Side-chain replacements in a minibinder against a RelE/ParE family toxin

The target was a RelE/ParE family toxin from a type II toxin-antitoxin system of Lachnospiraceae. Its binding site combined hydrophobic side chains from helices and strands with an acidic loop and several basic residues.

Target sequence: MKRVEYSQLVKRKLLNLKMYIIEKYGEKKAKEIMTSITDRVDLLGSNEESGVSISRMYDIETDYWYIFTNHNYFIYRIEEQKVFIVQMFNEKEDFMMKLFGISGRTQESIDYWGE

Starting binder, 66 residues: MTDDELIELVKELLRTAKEKGANTSAALGLAMYFMAMKASESEVRYAIDNPEKIEETHKKVDAMLR

Predicted complex (target, then binder):
């Protein structure tokens, strides 16, 4: 089992997400969503290859992977001693589609964010 | 610089890294850091113009963000 480590960028984005959910839906809902996210991401420590390999999708040699949970993509690297969560993109951000050709916008996502 | 312009620049960074035989995993990591930090055109262009330094630059930013 490897340790799961979050970059400072992801830590900041998770805090911002938490504050957003508190503002819109209250602290109880924010706790539920943030726990759901960390429970899913932390499973990478015992199942590091459960995500999707980016090297197979973008045709470049890379050791980056991603998972999708709670309307967000989490980009990670598998290191010798840890799984390092490098970056996070919300599914409404076009970066995943424009950079990797990956779409995550669904009716559930649209309803959840109130769009 | 718009998000679209930034994305096109980081795509150019990835193409250049592949063409010049630079570390493509480091280039992708650096590209994602540039997007997250809303890097200026000059910052991204420097990496594009100096592909031999991509791995070094990525390591510095990566260490700073751990």

All structures and outcomes were computed, so the rankings describe predicted interface quality and were never tested by experiment.

Initially, binder helix 1 lay against target F95, K98 and L99. Helix 2 ran from the target loop around E61 across Y64 and I75 to F89, while helix 4 and the binder's tail reached target Q8, R77 and E79. Each variant was compared with the parent sequence, meaning the best design up to that point.

1. The paired helix 2 replacements T24K and Y33I ranked far worse. Binder T24 had hydrogen-bonded to the backbone of target E61, whereas lysine only grazed target I60, and the salt bridge from binder K18 to target D59 also disappeared. Position 33 kept its contact with target V86. The lost bonds to the loop offered a likely explanation, although neither replacement was tested alone.

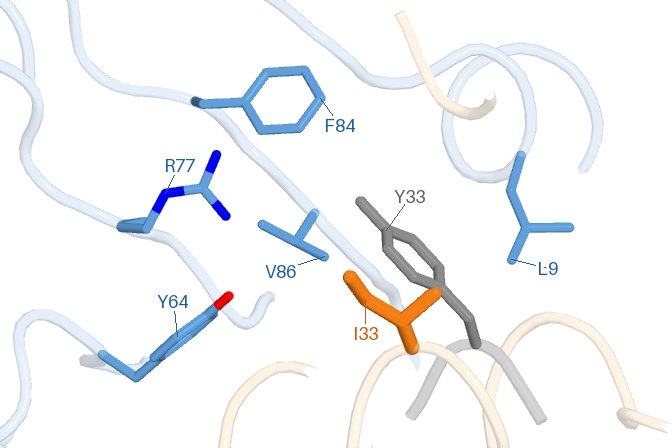
Y33I near target L9, Y64 and V86, with the old side chain gray, the new one orange and target residues blue. Each close-up shows one of several predicted models, with close polar atoms joined by dashes; the text follows the consensus of the predictions, so the two can differ.

2. L14H, in helix 1, had a strongly negative predicted effect. The leucine had lightly touched target I60 and L99, and the histidine variant could not be placed reliably on the target. A polar ring may have been poorly suited to these hydrophobic neighbors.

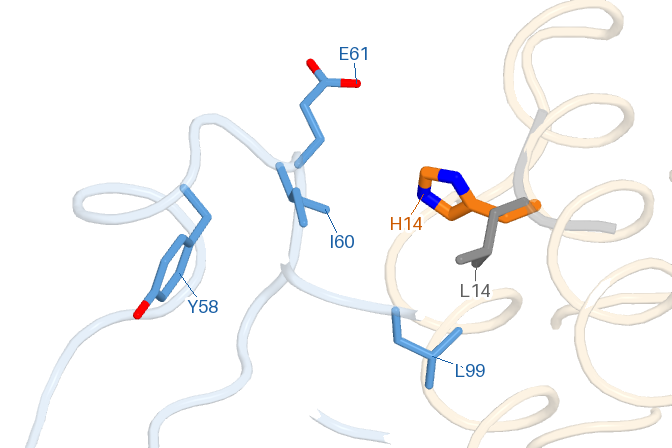
L14H with target Y58, I60 and L99.

3. M35Y, in helix 2, ranked better and entered the parent sequence. Tyrosine retained the methionine's contacts with target F89 and F95 but gave up L99. Meanwhile, binder L14 settled against target L99, and binder I7 against target D94. An aromatic ring plausibly fitted the two phenylalanines better than a flexible chain did.

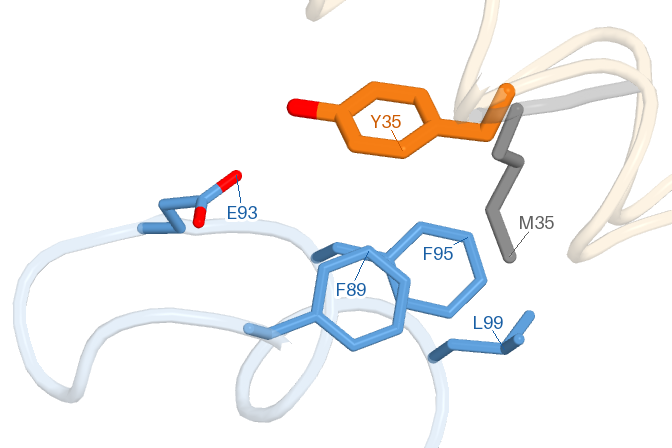
M35Y beside target F89, E93, F95 and L99.

4. R66H, at the binder's C-terminus, left the ranking essentially unchanged and was not retained. Histidine preserved the contacts with target Q8 and F84 and formed a hydrogen bond to target K82. Losing the salt bridge to target E79 may have been offset by less repulsion from target R77 and K82.

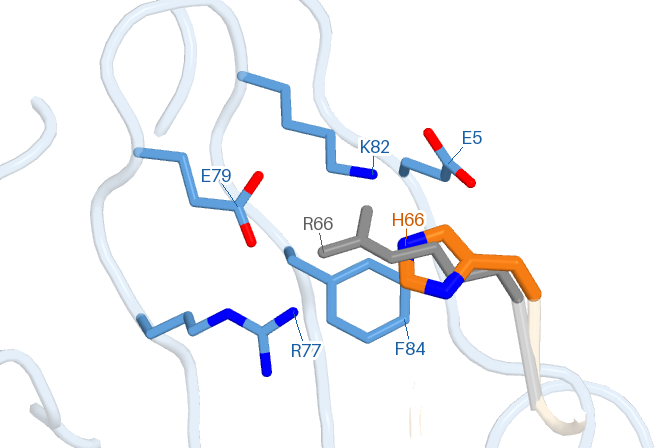
R66H among target R77, E79, K82 and F84.

5. Combining V10G in helix 1 with G29F in helix 2 gave a variant that ranked far worse. The new phenylalanine lay against target Y64 and I75, but position 10 exchanged a faint contact with target F95 for one with Y58, and the binder sat differently on the target. Glycine may have destabilized helix 1, though the two effects could not be separated.

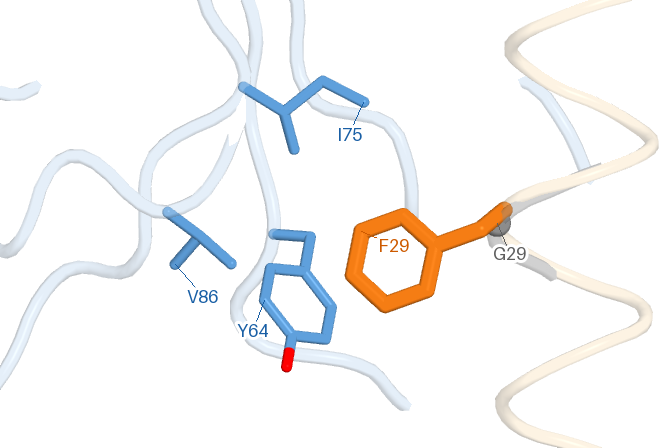
G29F near target Y64, I75 and V86, with the old binder superimposed on the new pose.

6. The predicted effect of L14M was about neutral, and the parent sequence kept leucine. Leucine had rested against target L99 and W113, while methionine merely brushed target I60. The contacts did not explain why this loss of packing was tolerated.

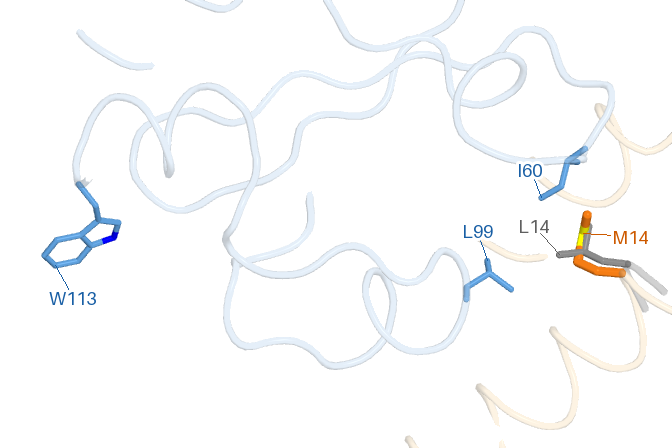
L14M with target I60, L99 and W113.

7. I7N in helix 1, together with T24Q in helix 2, ranked worse. Of the isoleucine's target partners, D94, F95 and K98, asparagine kept only K98. Glutamine touched target E61 but lacked the threonine's hydrogen bond to its backbone. Either loss could have accounted for the decline.

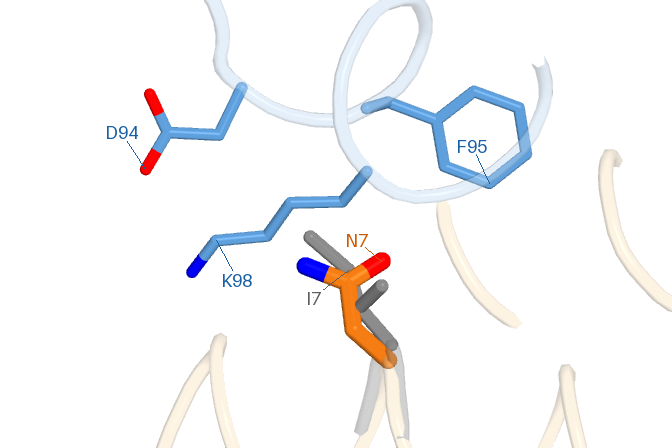
I7N beside target D94, F95 and K98.

8. For V10S with K18R, both in helix 1, the predicted effect was strongly negative. In the parent sequence, V10 had grazed target F95 and K18 had hydrogen-bonded to the backbone of target D59. The variant gave no dependable model of the complex, so its contacts could not identify the cause.

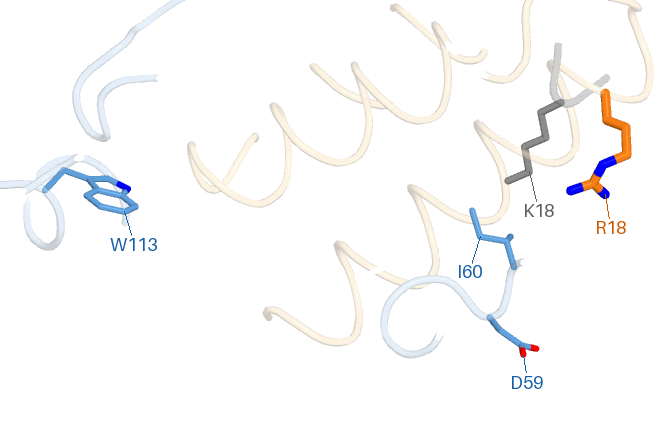
K18R near target D59, I60 and W113.

9. S25V, early in helix 2, ranked worse. Serine had formed hydrogen bonds with the backbone of target E61 and with both the backbone and side chain of target D63. Valine leaned on target T62 and D63 without these bonds, suggesting that the loop favored a small polar partner.

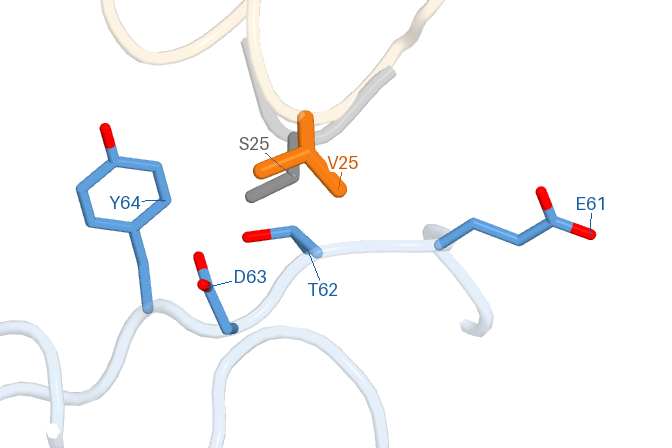
S25V alongside target E61, T62 and D63.

10. The single replacement V10R had a negative predicted effect. Reaching much farther than valine, arginine hydrogen-bonded to the backbones of target K98 and L99 and contacted L99 and F100. However, binder D4 lost its salt bridge to target K98. The new contacts may not have repaid that loss and the cost of placing a charge among hydrophobic groups.

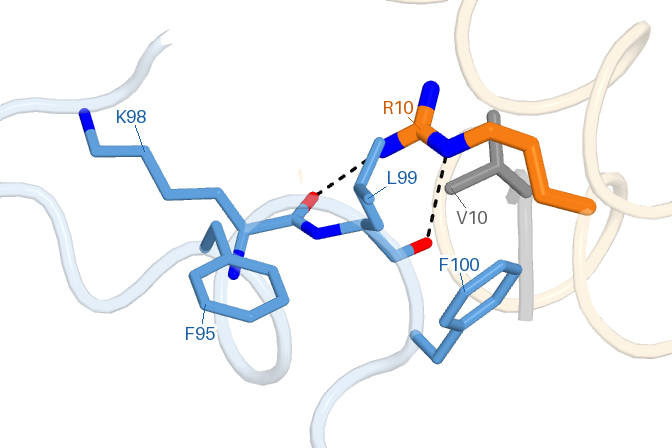
V10R with target F95, K98, L99 and F100.

11. With K11Y in helix 1, the design ranked worse. Both side chains lay against target L99, and tyrosine simply exchanged target Y112 for W113. This small shift offered no clear reason for the result.

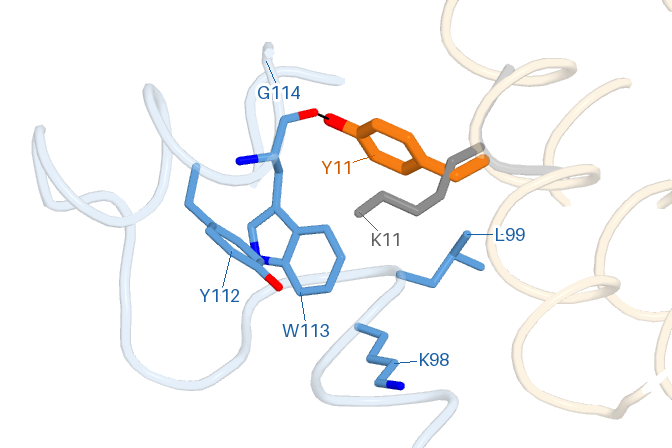
K11Y near target L99, Y112 and W113.

12. L28F, in helix 2, had a positive predicted effect and was carried forward. Phenylalanine kept the leucine's contacts with target T62, Y64 and F100 and added I54 and L99. The larger ring probably filled this hydrophobic hollow more completely, outweighing the packing lost at binder Y33 and A36.

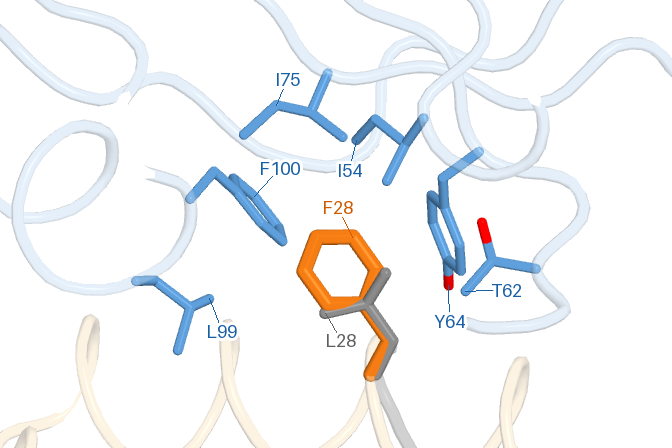
L28F among target I54, T62, Y64, L99 and F100.

13. One helical turn along, M32W ranked worse. Tryptophan retained the methionine's target partners, Y64, I75, Q87, F89 and F95, and extended to I54, L99 and F100. Yet binder L14 and F28 both lost contact with target L99. The bulky ring apparently competed for a surface that its neighbors already covered.

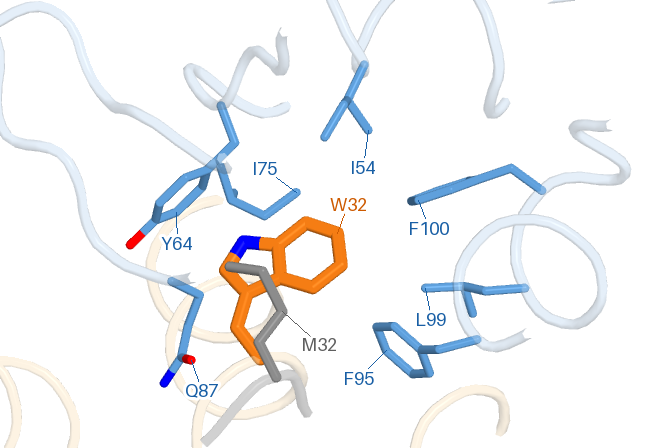
M32W with target I54, Y64, I75, F95 and L99.

14. The reversion Y35M also ranked worse. Methionine again reached target L99 as well as F89 and F95, while binder L14 and F28 lost L99 and binder M32 lost target Y64. This agreed with variant 3 and suggested that tyrosine helped partly by letting other binder residues pack well.

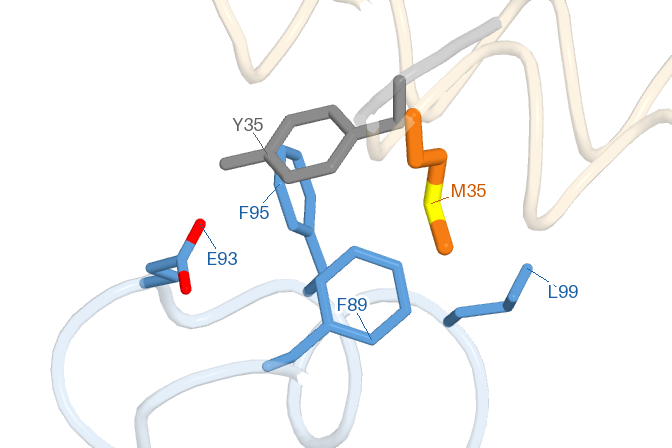
Y35M beside target F89, E93, F95 and L99.

15. A36L, in helix 2, had a strongly negative predicted effect. Alanine had sat just within reach of target L9, K13, Q87 and F89, whereas leucine pressed against L9. A larger nonpolar group may have crowded this partly polar spot, although the contacts alone did not explain so large a decline.

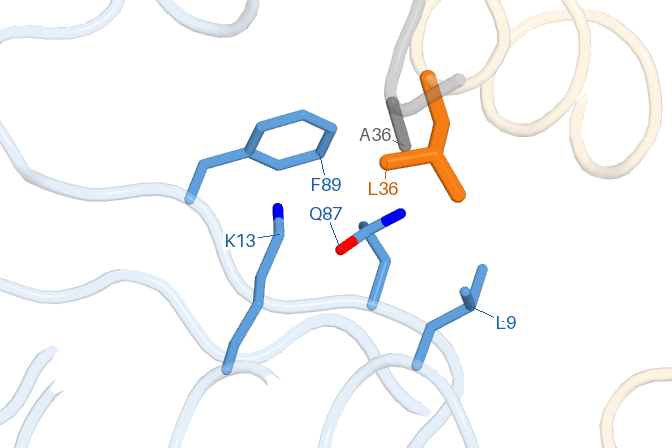
A36L among target L9, K13, Q87 and F89.

16. G29F with A36S, both in helix 2, ranked better and became the parent sequence. Where glycine had scarcely met target Y64, phenylalanine covered Y64 and V86, and serine turned the alanine's faint contacts with target K13 and Q87 into hydrogen bonds. The backbone of binder M32 also bonded to target Q87, while binder H58 lost its bond to target Y64. Neither replacement could be credited alone, but the tolerance of F29 here pointed toward V10G as the liability in variant 5.

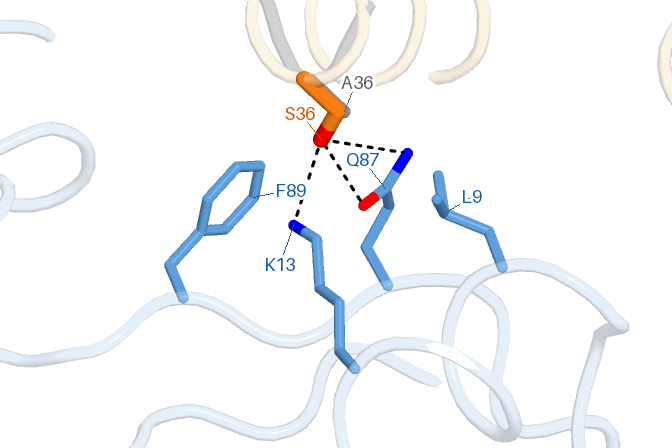
A36S among target L9, K13, Q87 and F89.

Variant 16 was the best design overall, carrying L28F, G29F, M35Y and A36S. It ranked far better than the starting binder, and its interface was predicted with confidence.

Final sequence: MTDDELIELVKELLRTAKEKGANTSAAFFLAMYFYSMKASESEVRYAIDNPEKIEETHKKVDAMLR

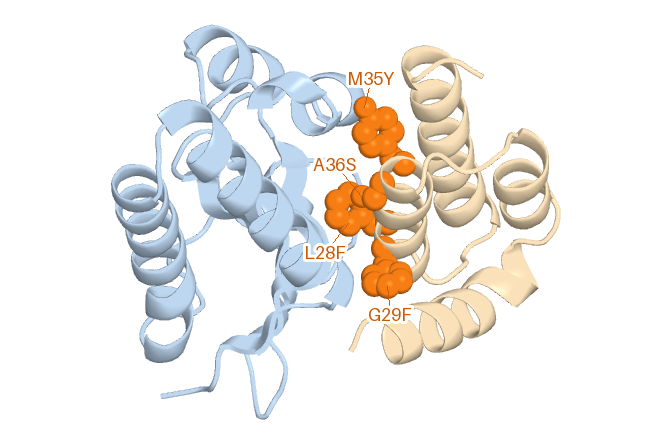
The final complex, with the target pale blue, the binder pale orange and the side chains that differ from the start as orange spheres.

The predictions favored a binder whose helix 2 carried the hydrophobic center of the interface. This meant phenylalanine at position 28 against target I54, Y64, L99 and F100, tyrosine at 35 against target F89 and F95, and a flexible methionine at 32 between them. Phenylalanine at 29 and serine at 36 were favored as a pair. Small hydroxyl-bearing residues suited the polar edges, with binder T24 and S25 bonding to the target's acidic loop and binder S36 to target K13 and Q87. On the flanks, binder I7, K11 and L14 covered the target surface around F95 and L99, while binder D4, K18, D62 and R66 formed salt bridges with target K98, D59, R77 and E79, respectively.

Within the binder, the predictions disfavored tryptophan at 32, leucine at 36, valine at 25, histidine at 14 and tyrosine at 11. Every variant that altered binder V10 or T24 also ranked lower, although only V10R was tested alone. Added bulk appeared useful where it filled available hydrophobic surface without displacing neighbors from target L99 or sacrificing hydrogen bonds to the acidic loop.